# Mutating a minibinder against dUTP diphosphatase

The target was dUTP diphosphatase, an enzyme that breaks down dUTP and helps keep uracil out of DNA.

Target sequence: MATALEALLVYRLGEQGRLPEQLGTSGIYTLFSPIDFVVPPNGAAIIYLQIRIAIPDAYVGQLGSLREQVRDGVFVGAEYLDSSVTSELKVLLFNHSPYFYQGNAGDAVARLKLTRVFYPSVQEATIV

Starting binder, 83 residues: GKEELKEAIDEMLDVIEEALDESGGEDSIAKTIASQIFEYEEFYEKTDSEEDAEEYFEALYKIVIKNGYDDIDKAKKYFNELQ

This is the structural model for those sequences.
């Protein structure tokens, strides 16, 4: 049940699901892995986070990479989330390095940036 | 060997997929593990390095065991042989 206050509502879908951690009062949220994982050299991994995030109307969420992981050659697959998304949040990691990337349960694996958006209709302008 | 490694990986996948089926596709831990085992299979087809394939197997094995999926006798046997 949603509160009357405007908040980022997050549903934990399992015991290992961890709520995103807000960076100060910004629209940036750190997302965490519920389990250990490994990303092979020049490969990928999909990590299901055991949470569902209810993006508010008039906002979009953008998944982004962590600086620490990028330094090791690991990048997050870009994804936009809006209020229509009702599925479990997952993070796709790509490893562009020749080394295995080992992650642990509880590690940060992505960031989510919420941005207010305006969706204007299309209208033809009159040349003046 | 290559055959024993493949049998170990296949066994782990079978156990994980059965757990996923029993949950109706909703077990997030099983979904993540299954997706990683599928990535192993793609990696395995491309790699020239038996050592890398074994390292990846060991990492996946530890994840599988840590999450309580221990009905994997072939994988356990092969993991012990690699030690």
């Amino acid at each position: 049940m949603a509160t009357a206050l405007e908040a980022l509502l997050v549903y934990r879908l399992g015991e290992q699901g961890r709520l995103p951690e807000q960076l100060g009062t910004s629209g940036i949220y750190t997302l965490f892995s519920p389990i250990d994982f490994v990303v092979p050299p020049n490969g990928a991994a999909i990590i299901y986070l055991q949470i569902r995030i209810a993006i508010p109307d008039a906002y979009v969420g953008q998944l982004g990479s962590l600086r620490e992981q990028v330094r090791d050659g690991v990048f997050v697959g870009a994804e936009y989330l809006d209020s229509s998304v009702t599925s479990e949040l997952k993070v796709l990691l790509f490893n562009h390095s020749p080394y295995f990337y080992q992650g642990n349960a509880g590690d940060a694996v992505a960031r989510l940036k919420l941005t207010r958006v305006f969706y204007p209709s299309v209208q033809e302008a009159t040349i003046v | 060997g290559k055959e024993e490694l493949k049998e170990a990986i296949d066994e782990m996948l079978d156990v994980i997929e059965e757990a996923l089926d029993e949950s109706g596709g909703e077990d997030s831990i099983a979904k993540t593990i299954a997706s990683q085992i599928f990535e192993y299979e793609e990696f395995y087809e491309k790699t020239d390095s038996e050592e890398d394939a074994e390292e990846y197997f060991e990492a996946l094995y530890k994840i599988v065991i840590k999450n309580g999926y221990d009905d994997i006798d072939k994988a356990k046997k092969y993991f012990n042989e690699l030690q």

The site centred on target strands carrying F37, V38 and A44 through Y48, bordered by loop residues including I35, D36, P40, Q50, E88 and F100. The binder met it with helices 2 and 3. Below, residues are the binder's unless labelled as the target's.

All structures and outcomes here were predicted by a model rather than measured, and real binding may differ.

## K31→E/I63→L

K31 in helix 2 lay against target Y48 and formed a salt bridge with target E88, while I63 in helix 3 touched target D36 and F37. Judged against the starting design, this variant's predicted hold was much looser. E31 put a negative charge beside target E88, and L63 lost target F37. Either could have contributed.

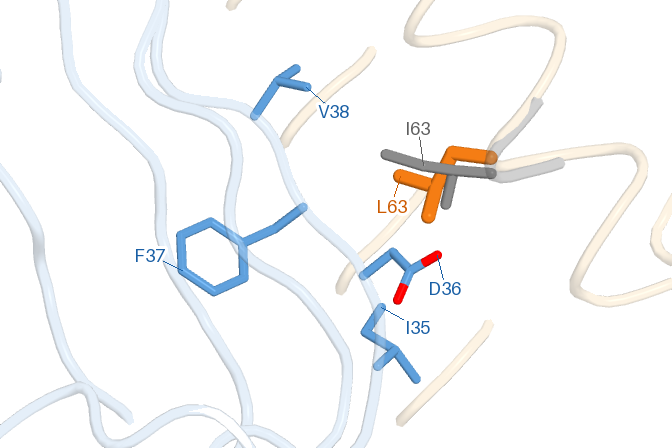
I63→L near target D36, F37 and V38, with the old side chain gray, the new one orange and target residues blue. The close-ups each come from a single predicted structure, whose polar contacts are dashed; the text counts only contacts that most of the models share.

## Y56→T/I63→Y

Y56 in helix 3 covered target V38, P40 and F100, and I63 met target D36 and F37. Predicted affinity after these mutations stood far below the starting design's. The model could not place the binder reliably. Threonine may have left a hydrophobic gap, or tyrosine may have crowded position 63.

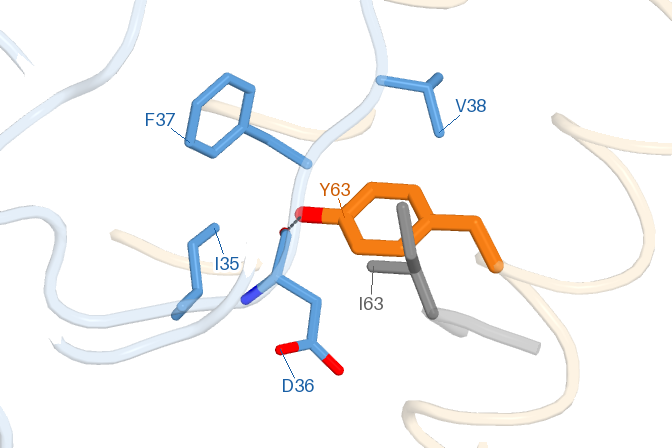
I63→Y near target D36, F37 and V38.

## K31→W/K66→Q

K31 and K66, the latter in helix 3, formed salt bridges with target E88 and D36 respectively. Once both were replaced, the modelled interaction was severely undermined. No dependable binding arrangement emerged, plausibly because neither neutral replacement could complement an acidic partner.

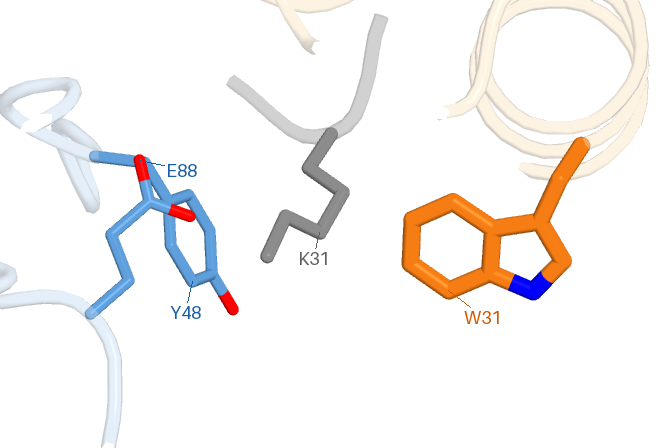
K31→W near target Y48 and E88, with the variant overlaid on the earlier design's pose.

## F43→V

F43 in helix 2 rested on target P40. Set against the starting design, the variant showed inferior predicted binding. Valine still reached that proline, but probably covered it less well than a flat aromatic ring.

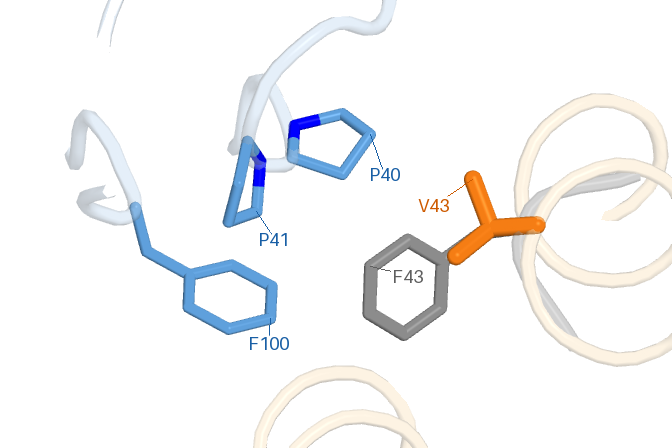
F43→V near target P40, P41 and F100.

## Q36→F/I63→M

Q36 in helix 2 touched target F37 and hydrogen-bonded to the backbone of target V38, while I63 touched target D36 and F37. With both mutations, binding was expected to be badly compromised. F36 added target A45 and M63 added target V38, but phenylalanine could not keep the hydrogen bond. The extra packing may have been poor compensation.

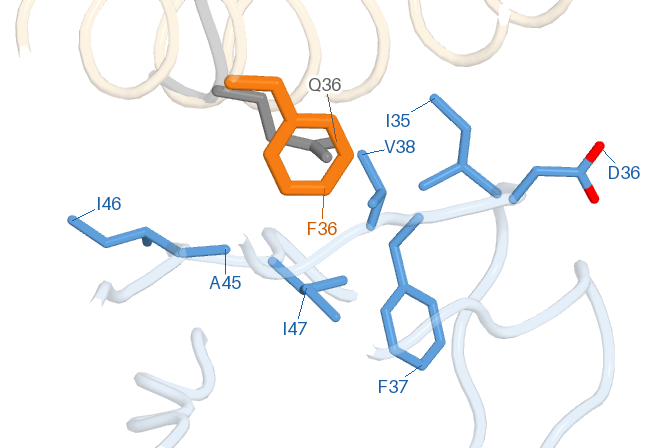
Q36→F near target F37, V38 and A45.

## Q36→H

The same glutamine, with its hydrogen bond to target V38, was next replaced alone. The variant's predicted hold was firmer than the starting design's. Histidine kept that bond and packed against target F37, V38 and A45, although S35 lost its bond to the backbone of target I46. A polar ring probably suited a strand offering both hydrophobic side chains and exposed backbone. This became the best design so far.

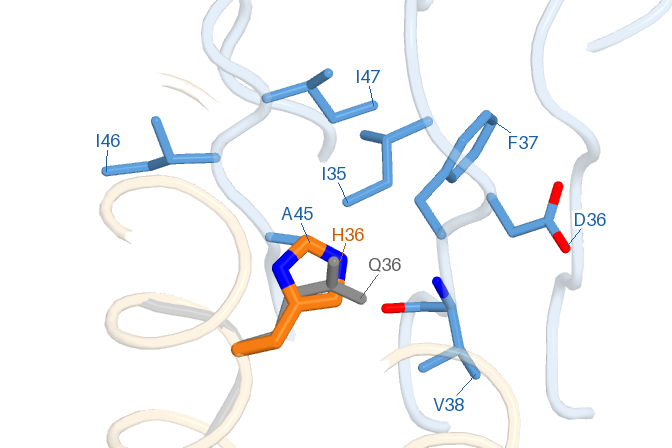
Q36→H near target F37, V38 and A45.

## F43→I/D52→W

F43 lay on target P40, and D52 in helix 3 on target F100. Computed affinity fell far below that of the best design so far. I43 still touched target P40, and W52 spread across target P40, P41 and F100. The contacts did not explain the drop, though losing the ring at 43 had been unfavorable before.

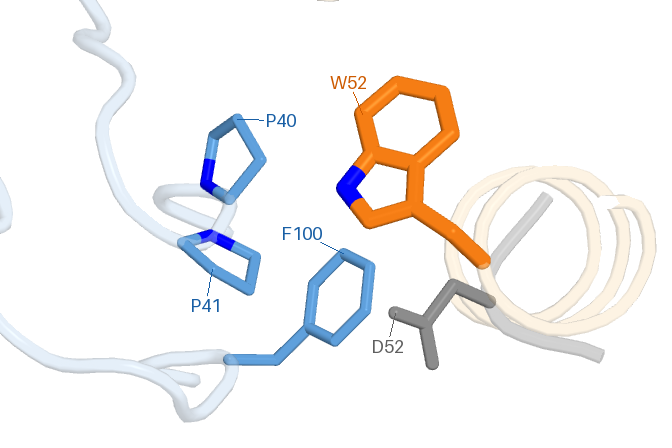
D52→W near target P40, P41 and F100.

## E39→S/I63→M

E39 in helix 2 touched target A44, and I63 spanned target D36 and F37. Once these mutations were made, the predicted interaction was greatly weakened. S39 hydrogen-bonded to the backbone of target A44, while M63 lost target D36. Flexible methionine may have fitted less snugly than branched isoleucine, but its effect was not isolated.

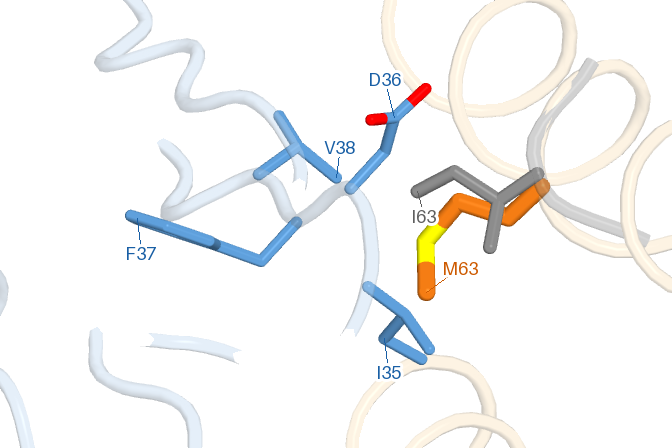
I63→M near target D36, F37 and V38.

## E55→Q/N67→K

In helix 3, E55 lay against target F100 and N67 only grazed target I35. Modelled binding proved inferior to that of the best design so far. Q55 kept its contact and K67 settled against target I35, while H36 lost target A45. These shifts offered no clear explanation.

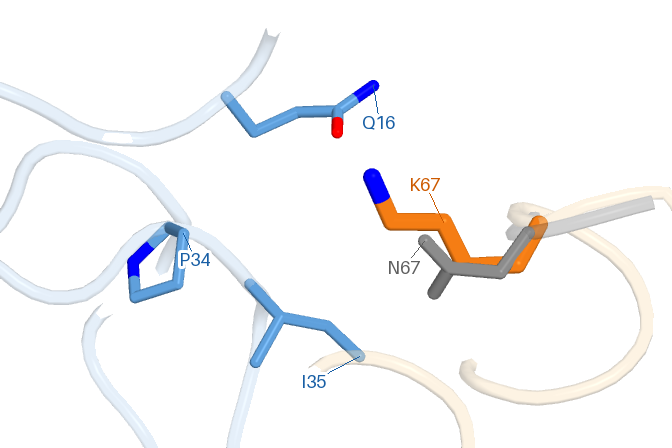
N67→K near target Q16, P34 and I35.

## I29→T/E55→Q

I29 in helix 2 touched target I35, and E55 touched target F100. Together, the mutations were predicted to improve binding. Both contacts survived, and T29 added a hydrogen bond to target Q50. Threonine, branched like isoleucine but bearing a hydroxyl, plausibly suited this partly polar spot, though Q55 may also have helped. Both mutations joined H36 in the best design so far.

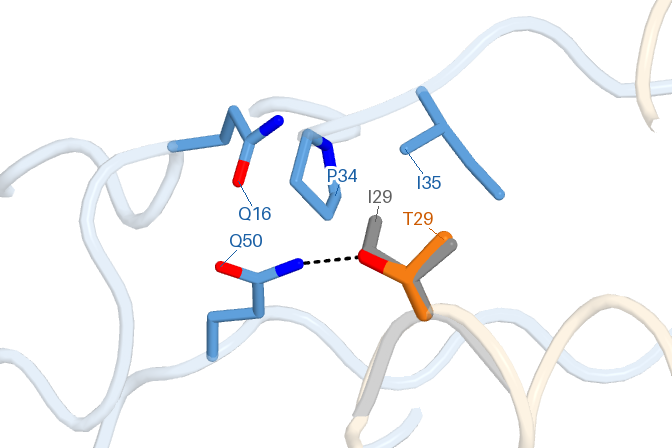
I29→T near target I35 and Q50.

## E39→V

E39 rested against target A44. Judged against the best design so far, the variant's predicted hold was neither firmer nor looser. Valine touched target P40 instead, apparently an even trade, and the mutation was not kept.

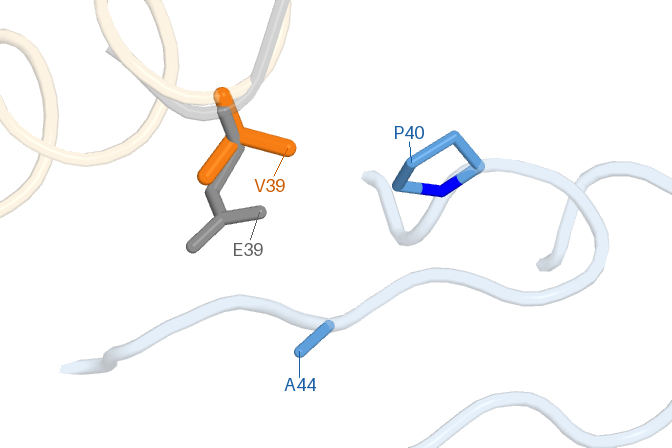
E39→V near target P40 and A44.

## E17→L

E17 in helix 1 had no consistent contact with the target. Predicted affinity after the mutation stood below that of the best design so far. Leucine made no lasting contact either, so any cause was probably indirect, perhaps within the binder's own fold.

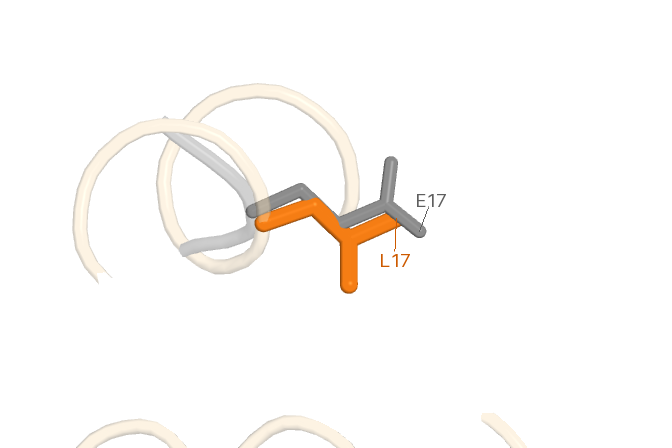
E17→L, with no target residue close enough to be drawn.

## T32→F

T32 in helix 2 touched target I35 and I47 and hydrogen-bonded to the backbone of target Y48. Once it was replaced, the modelled interaction was undermined. Phenylalanine also reached target P34, F37 and Y48 but forfeited the bond. S28 lost its bond to target E88, and H36 lost packing against target V38 and A45, suggesting that the bulky ring disturbed its neighbors.

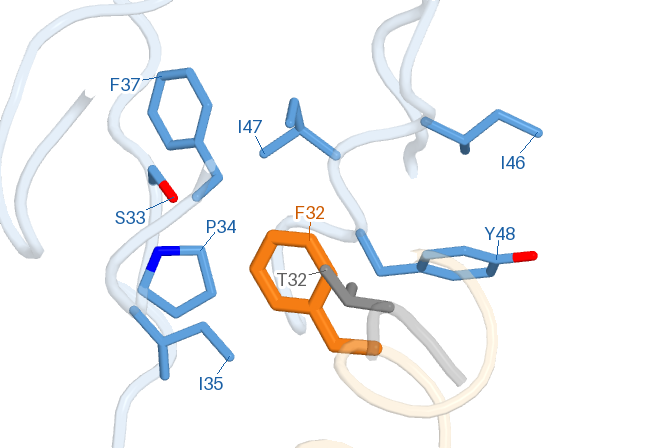
T32→F near target I35, F37, I47 and Y48.

## T29→K/L60→I

T29 touched target I35 and bonded to target Q50, while L60 in helix 3 only brushed target V38. Predicted binding was indistinguishable from that of the best design so far. K29 kept the packing without the bond, and I60 remained marginal. Either that bond mattered little or the mutations offset each other. The pair was not adopted.

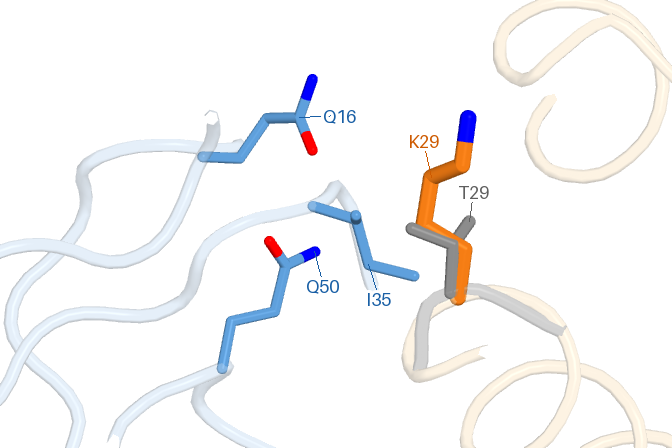
T29→K near target I35 and Q50.

## E41→K/L60→I

E41 in helix 2 had no persistent target contact, and L60 skimmed target V38. With both mutations, binding was expected to improve. Neither gained a contact, and H36 lost target A45, so the contacts left the gain unexplained. Altered charge or helix packing might have been responsible. Both were carried into the best design so far.

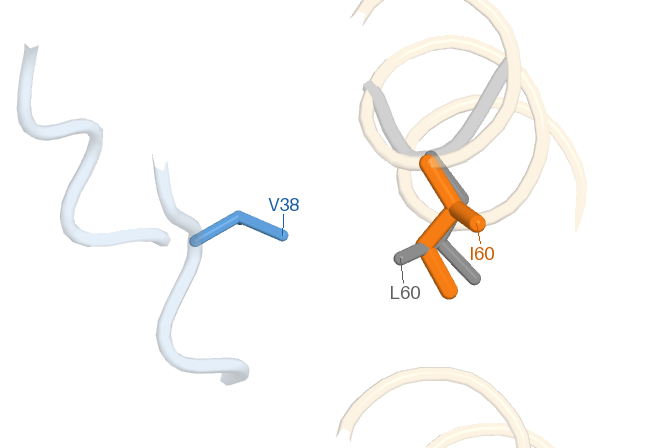
L60→I near target V38.

## D52→W/I63→H

D52 touched target F100, and I63 touched target D36 and F37. The variant's predicted hold was much looser than that of the best design so far. H63 kept its contacts and bonded to the backbone of target F37, but W52 moved to target P41, and F43 lost target P40 and P41. Tryptophan may have displaced F43, although histidine could also have been costly.

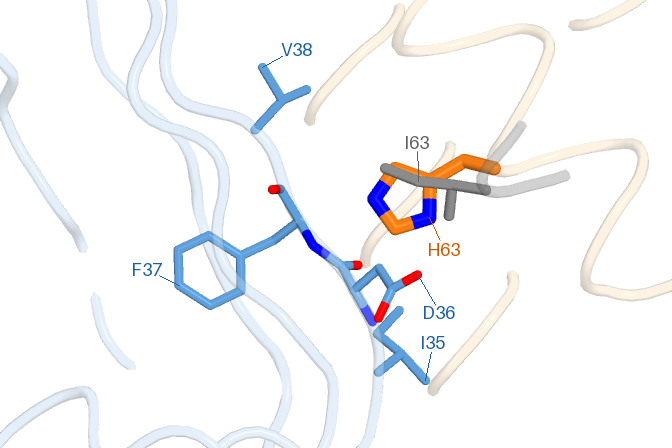
I63→H near target D36, F37 and V38.

## S35→I

S35 in helix 2 now made only glancing contact with target I46. Computed affinity after the mutation stood below that of the best design so far. Isoleucine packed against target I46 and Y48, but may have covered strand backbone to which its side chain could not hydrogen-bond.

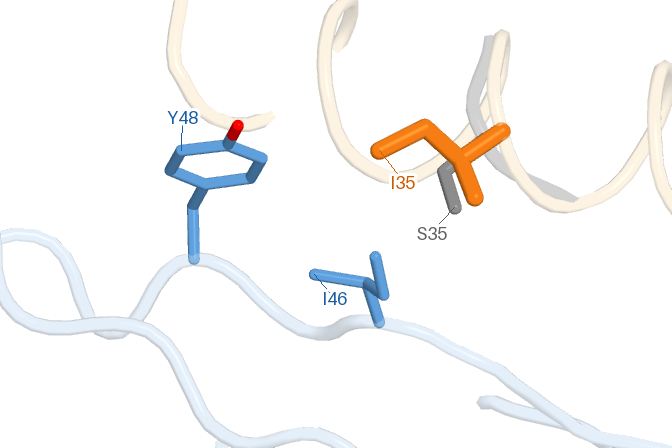
S35→I near target I46 and Y48.

## S35→N/E39→K

S35 lay at the fringe of target I46, and E39 against target A44. Once both were mutated, the predicted interaction was preserved at the level of the best design so far. N35 touched target I46 and bonded to its backbone, while K39 kept target A44. Polar residues of either kind seemed acceptable here, and the pair was not kept.

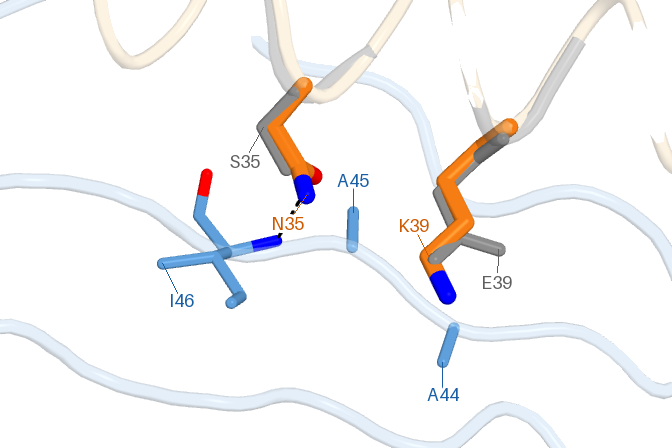
S35→N/E39→K near target A44, A45 and I46.

## The final design

The best design overall carried I29→T/Q36→H/E41→K/E55→Q/L60→I. It had a confidently modelled interface and was predicted to bind far better than the starting design.

Final sequence: GKEELKEAIDEMLDVIEEALDESGGEDSTAKTIASHIFEYKEFYEKTDSEEDAEQYFEAIYKIVIKNGYDDIDKAKKYFNELQ

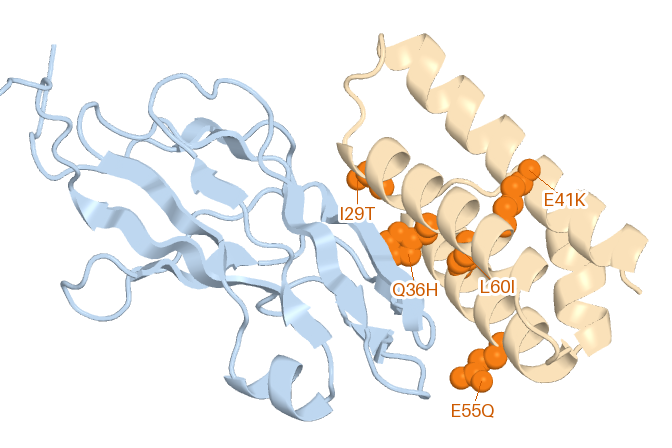
The final complex, with the target pale blue, the binder pale orange and side chains that differ from the start as orange spheres.

## What this target wants from a binder

Along the target's strands, the predictions favored side chains that both pack and hydrogen-bond to backbone: compact T32 at target Y48, and H36 at target V38. H36 was the only gain traced to a single mutation. At the polar edge, the preferred design had S28 bonded to target E88 and T29 to target Q50, with lysines at 31 and 66 opposite target E88 and D36.

The predictions also favored keeping aromatic F43 and Y56 around target P40, and I63 against target D36 and F37. Every variant altering 31, 56, 63 or 66 was predicted to be much weaker, although each carried a second mutation. Position 39 appeared more tolerant.

The predictions argued against hydrophobic bulk at 32 or 35, tryptophan at 52, and a negative charge facing target E88. Extra contacts alone did not ensure stronger predicted binding, especially when they cost a backbone hydrogen bond.